Binding an acidic, partly nonpolar surface with a nanobody

How can a binder cover nonpolar side chains while satisfying the charged groups around them? This site on a DUF3617 domain-containing protein from Sulfitobacter sets methionines, valines and aromatic rings among several carboxylates and an occasional arginine. All structures and binding outcomes here are computed, not measured.

Target sequence: MRALWVLILLPSFALAGPYDGRYRPDVDVSADWDCTTIGQDGGAIAIANGAFFGVESRCALQNETAVRDMDATLFDLVCSGEGEAWQRRVMVMKTQSGIAMIENGGTVMRLRRCE

Starting nanobody: EVQLVESGGGLVQAGGSLRLSCAASGFTSSSSSMGWYRQAPGKQRVVVASIYGSRITYYSNSVKGRFTISRDNAKNTVYLQMNSLKPEDTAVYYCAKWHGFFFVANEEDVDYWGQGTQVTVSS

This is the structural model for those sequences.
Amino acid sequence: MRALWVLILLPSFALAGPYDGRYRPDVDVSADWDCTTIGQDGGAIAIANGAFFGVESRCALQNETAVRDMDATLFDLVCSGEGEAWQRRVMVMKTQSGIAMIENGGTVMRLRRCE
Amino acid sequence: EVQLVESGGGLVQAGGSLRLSCAASGFTSSSSSMGWYRQAPGKQRVVVASIYGSRITYYSNSVKGRFTISRDNAKNTVYLQMNSLKPEDTAVYYCAKWHGFFFVANEEDVDYWGQGTQVTVSS
Repeated sequence: MRALWVLILLPSFALAGPYDGRYRPDVDVSADWDCTTIGQDGGAIAIANGAFFGVESRCALQNETAVRDMDATLFDLVCSGEGEAWQRRVMVMKTQSGIAMIENGGTVMRLRRCE
Repeated sequence: EVQLVESGGGLVQAGGSLRLSCAASGFTSSSSSMGWYRQAPGKQRVVVASIYGSRITYYSNSVKGRFTISRDNAKNTVYLQMNSLKPEDTAVYYCAKWHGFFFVANEEDVDYWGQGTQVTVSS
């Protein structure tokens, strides 16, 4: 009697990360962003597929460390855009309206979820 | 090589206006933040205004409503329109560029500085 092991290769639809989504800067002037055109000025900022997409830029999210007892994770951002490359380590924290990104030294950028 | 060149500084009477320009070369500016900092004699260099993309702006409280930052990506240039100038606006104004979308960068996190342009507002 042969047991047929169907290896269900769940494709790498990695479950959406806790920060996955489309965003706009949490400021009034971004209200007319289209929330659809990822990576375009006036479109959307996004986190998807282990990457952060800024305006004309893309960063791999690497070396994550969850912050114990907080809805926050530290990442290395390994970035490129428009012929330049750079790296930053940031904390990404969930907020009521989206996420906050915090650099060492206390600089904060708030992003509102597009919905 | 990245270079930032300021122009448009000078002497102006209180209540007057000036427009500063920052011409950038060696990179395209839309994927980074650019801004204006100023340093009065004997003081620390402090942020005045910044822009990310074409329209996401920040202003310090001391200039909000009087200064307007704008960017012309076709010319790779950032402008600071300064209206209703006061003697306390007297400073060297520096163009700055940093990676990312943060409104304000700590001075140590600015990647490139211009040479500065003097603005003097006489009473």

Numbering is sequential along each chain, with no antibody scheme. Residues belong to the binder unless marked as the target's.

1. What do S30N in CDR1 and Y52V in CDR2 do to the starting design? Computed binding goes down. S30 hydrogen-bonds to target E82, which asparagine only grazes. Y52 lies against target V55 and hydrogen-bonds to its backbone, whereas the shorter valine makes no lasting contact. Either loss could be responsible, and neither substitution is kept.

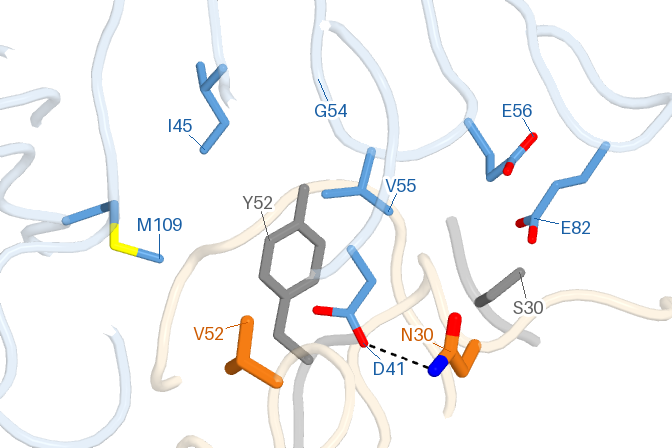
S30N and Y52V near target V55 and E82, with old side chains gray, new ones orange and target residues blue. Throughout, dashed lines are the polar contacts of just the one model drawn; the description keeps to bonds found in a majority of the models.

2. How does the design fare with T28V in CDR1 and F103Y in CDR3? It scores level with the start, which stays. Tyrosine gives up phenylalanine's nonpolar contacts with target V27 and M109, and V28 loses a faint touch on target E82. F27 now rests against that glutamate, perhaps compensating.

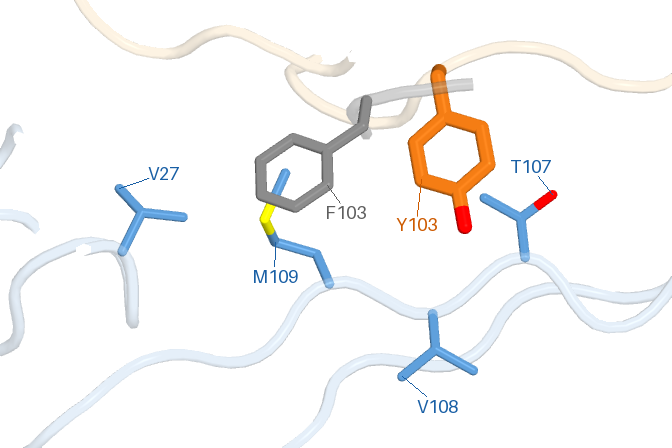
F103Y beside target V27, V108 and M109.

3. What follows from Y52Q and R55Y, both in CDR2? The design scores far below the start and is dropped. It removes the ring against target V55 and the salt bridge to target D32. The complex cannot be modelled reliably, so the new contacts are unknown.

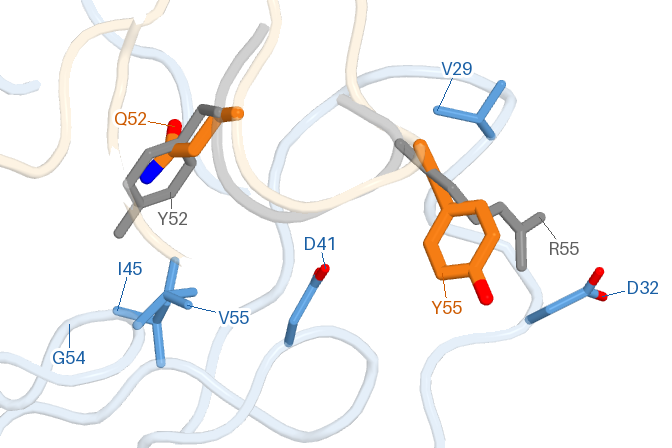
R55Y and Y52Q with target D32, D41 and V55.

4. What if S54K in CDR2 accompanies H99S, A105N and N106Y in CDR3? Computed binding falls sharply, and the start is retained. S54 hydrogen-bonds to target D41, while H99 bonds to target E84 and leans on target W86. A105 and N106 make little contact, so the first two substitutions are likelier causes, but there is no dependable structure to confirm this.

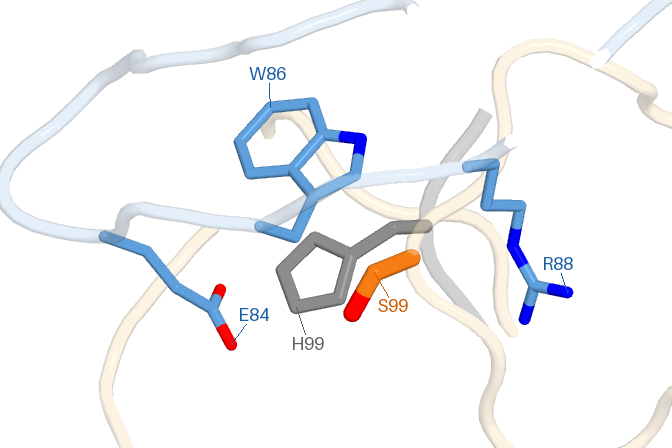
H99S with target E84, W86 and R88.

5. How do S29K in CDR1 and W98S, F103W and V104E in CDR3 affect the design? It scores above the start and becomes the best design so far. W103 keeps phenylalanine's contacts with target V27 and M109 and also reaches target P25. K29 lays a positive side chain against target E82, while S98 and E104 only skim the surface. Wider nonpolar coverage and charge pairing may both help, though neither is isolated.

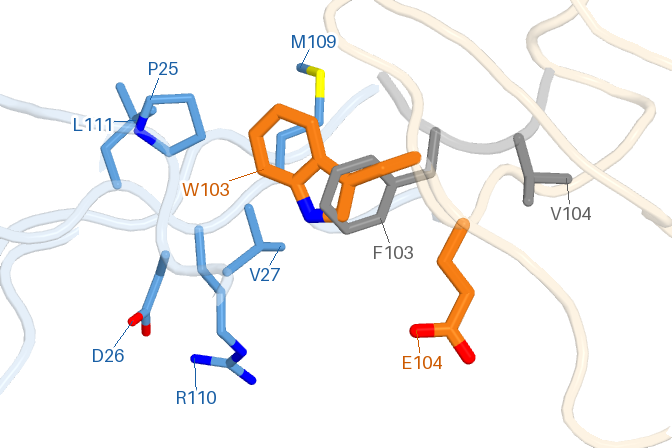
F103W and V104E near target P25, V27 and M109.

6. What comes of adding S30Y, S54K, F102W and N106S? Computed binding holds steady, and none is adopted. In CDR3, W102 adds a hydrogen bond to target E103 and contact with target M109, but K54 loses serine's side-chain bond to target D41. Y30 and S106 preserve the existing bonds. The tolerance of S54K here points tentatively to H99S as the problem in design 4.

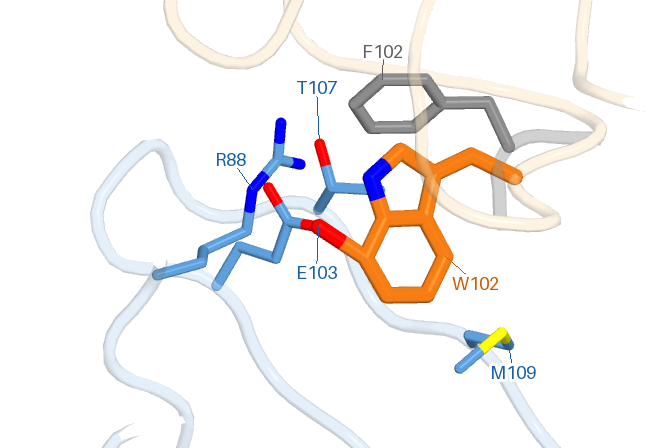
F102W among target E103, T107 and M109.

7. Where do F27M, T57L, W103M and D109I leave the design? It roughly ties the best design so far, which stands. M27 loses contact with target E84, and M103 lets go of target P25 as L57 picks it up. In CDR3, I109 removes a negative charge near target E103 but forfeits hydrogen bonds to target G105 and T107. Gains and losses may cancel.

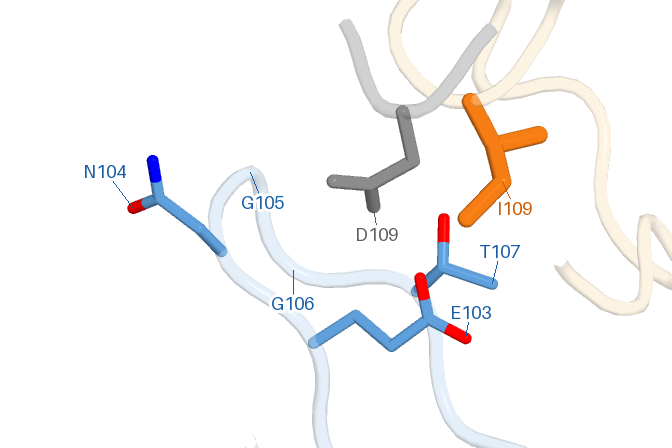
D109I beside target E103, G105 and T107.

8. What happens with G100W and D109Y in CDR3? Computed binding goes down, so both are discarded. Unlike glycine, W100 lies against target L77, R88, V90, M101 and E103. Y109 bonds to the backbone of target N104 and G105 but loses aspartate's bonds to target T107. The added contacts do not explain the decline, though two bulky rings might strain the loop.

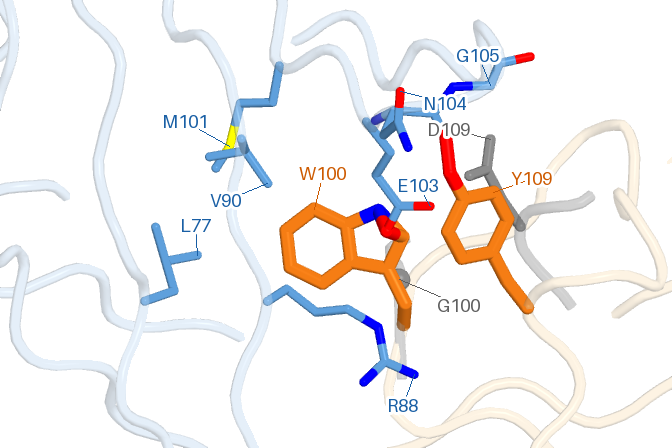
D109Y and G100W with target L77, R88, E103 and N104.

9. How does S98W combine with D109N? The result is about even with the best design so far, and the pair is not kept. W98 finds no stable partner. N109 hydrogen-bonds to target E103 and, through its backbone, to target R88, in exchange for aspartate's bonds to target G105 and T107.

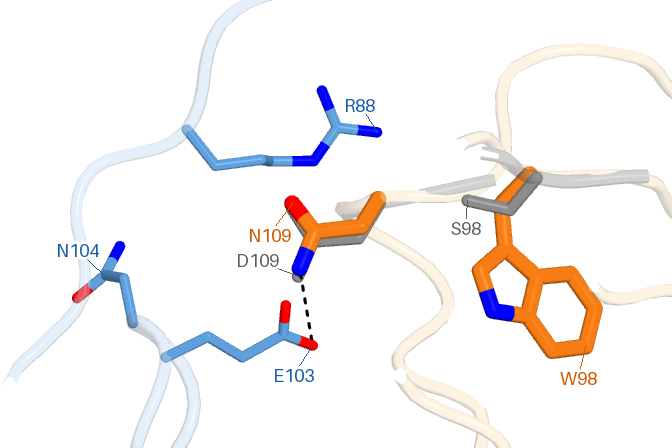
D109N and S98W near target R88 and E103, with the old binder laid onto the new pose.

10. And what if D109N is paired with S33T in CDR1? This scores above the best design so far and replaces it. The neutral amide again turns a likely repulsion from target E103 into a hydrogen bond. F101 gains contact with target L77, and F102 with target V90 and M101. Position 33 makes no steady contact either way, so the contrast with design 9 may reflect an indirect benefit of T33 or a cost of W98.

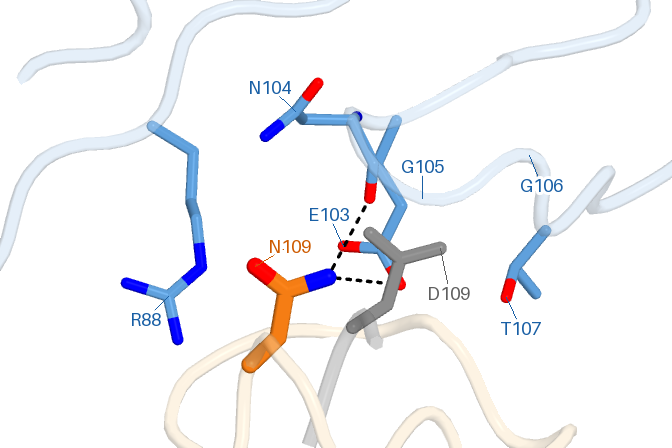
D109N with target R88, E103 and N104.

11. What is the effect of S31N in CDR1 and A105L in CDR3? Computed binding goes up, and both are carried forward. N31 retains serine's hydrogen bonds to target E82 and sits against target V55 instead of target E56. L105 merely brushes target T107, but neighboring N106 gains a bond to target E103. Either substitution could account for the gain.

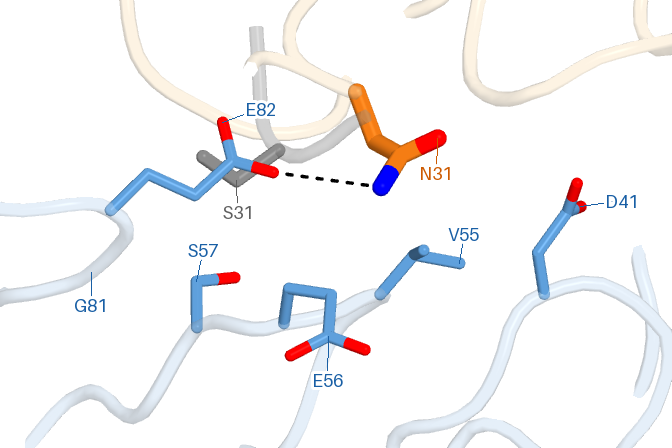
S31N beside target V55, E56 and E82.

12. What do S32R and S54N bring? Computed binding is essentially unchanged, and neither is retained. Where serine hardly reached, R32 forms a salt bridge to target E82, bonds to the backbone of target V55 and meets target W86. Possibly offsetting this, S30 loses its bond to target E82, and position 54 its side-chain bond to target D41.

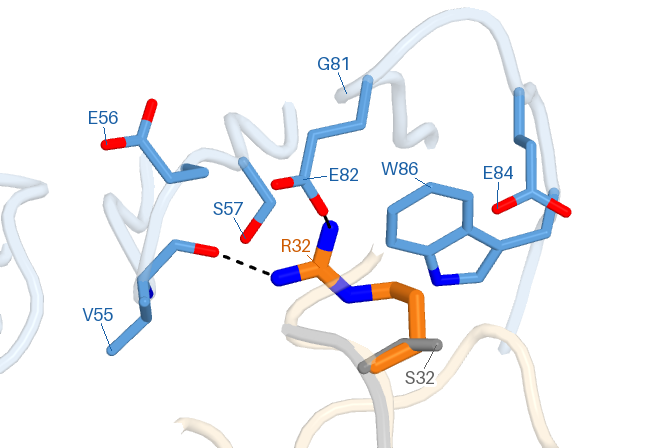
S32R among target V55, E82 and W86.

13. How does a design with K29S, N31S, T33P and L105A compare? It scores far below the best design so far and is set aside. Three substitutions restore starting residues, yet both serines bond to target E82, so local contacts explain little. Y112 does lose its bond to target E84. P33 has no steady target contact, but proline's rigid backbone may distort CDR1.

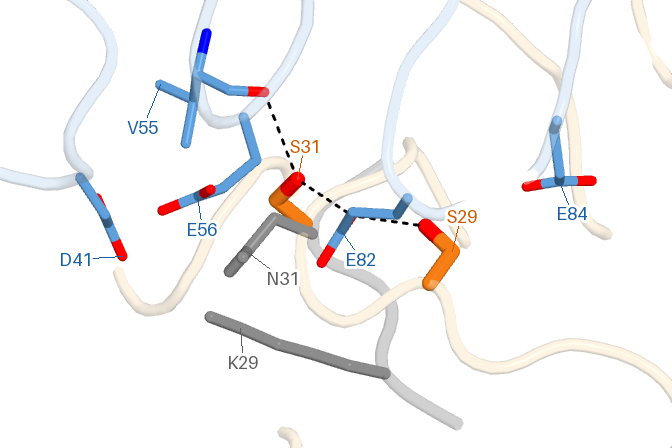
N31S and K29S near target V55, E56 and E82.

14. What results from F101L with N109D? Computed binding drops steeply, and the pair is rejected. Leucine still touches target M101 and M109 but no longer reaches target F52 and L77. D109 puts a negative charge back beside target E103 and loses the backbone bond to target R88. Poorer nonpolar filling and repulsion may both contribute.

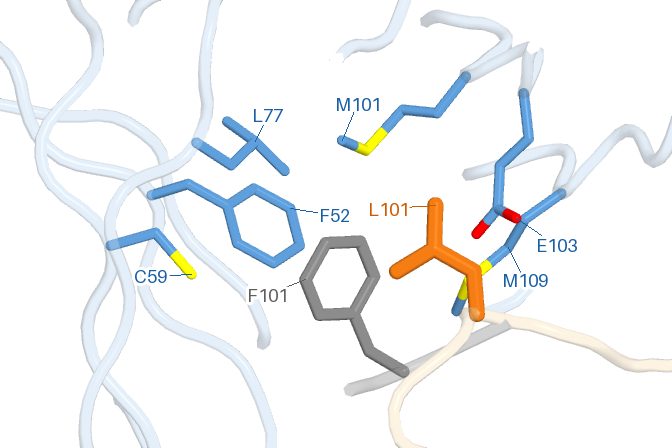
F101L among target F52, L77, M101 and M109.

15. What about S98I, F102G, N109Y and D111S, all in CDR3? The design scores far below the best design so far and goes no further. Glycine abandons the broad patch under F102, including target V90, M101 and V108. S111 cannot keep the salt bridge to target R88, and Y109 touches that arginine without asparagine's hydrogen bonds. I98 makes no lasting contact. The losses cannot be weighed separately.

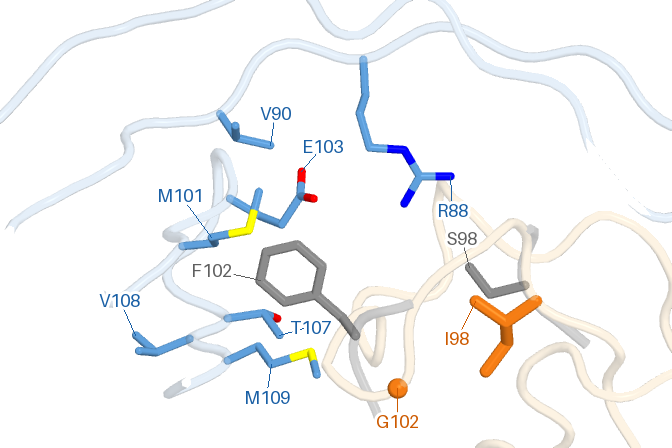
F102G and S98I with target R88, V90, M101 and M109.

16. How do S30T, E104D, E108K and Y112P change things? Computed binding goes far down, and none is kept. T30 bonds to target E82 only through its backbone, and the shorter D104 scarcely reaches target T107. K108 and P112 lose hydrogen bonds to target N104 and E84, respectively. N109 and D111 also lose their bonds to target R88, suggesting a disturbed CDR3 base, perhaps from the proline.

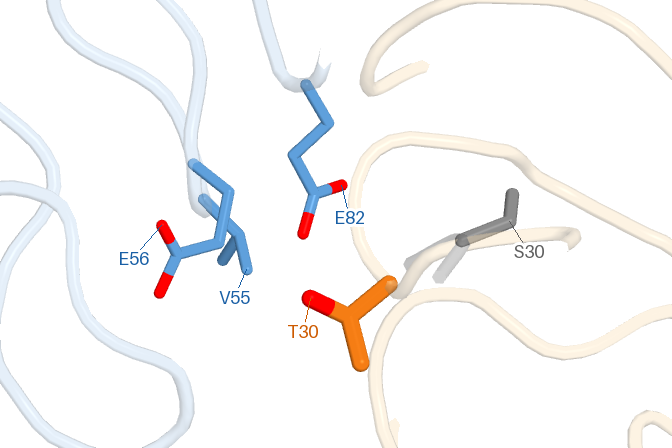
S30T near target V55, E56 and E82.

Design 11 is the best overall, with predicted binding far above the start and a confidently modelled interface. It carries S29K, S31N, S33T, W98S, F103W, V104E, A105L and D109N.

Final sequence: EVQLVESGGGLVQAGGSLRLSCAASGFTKSNSTMGWYRQAPGKQRVVVASIYGSRITYYSNSVKGRFTISRDNAKNTVYLQMNSLKPEDTAVYYCAKSHGFFWELNEENVDYWGQGTQVTVSS

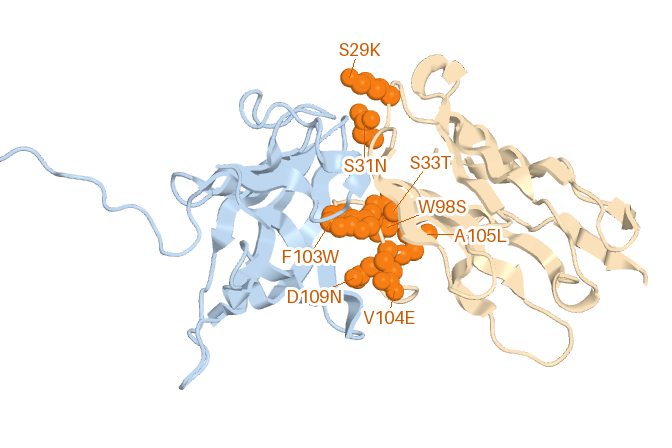
The final complex, with the target pale blue, the binder pale orange and side chains that differ from the start as orange spheres.

The predictions favor an aromatic CDR3 center, with F101, F102 and W103 covering the nonpolar surface around target M109. Tryptophan at 102 and methionine at 103 are tolerated, while designs that shrink 101 or 102 fare much worse.

Around that center, they favor polar partners for the target's charges: S30 and N31 for target E82, R55 for target D32, H99 and Y112 for target E84, D111 for target R88, and a neutral amide at 109 for target E103. Y52 supplies both a ring and a hydrogen bond at target V55.

Because the substitutions come in groups, individual assignments remain inferences. Still, the predictions argue against removing Y52 or H99, returning an acid to 109, placing bulky rings at both 100 and 109, or putting proline at 33 or 112.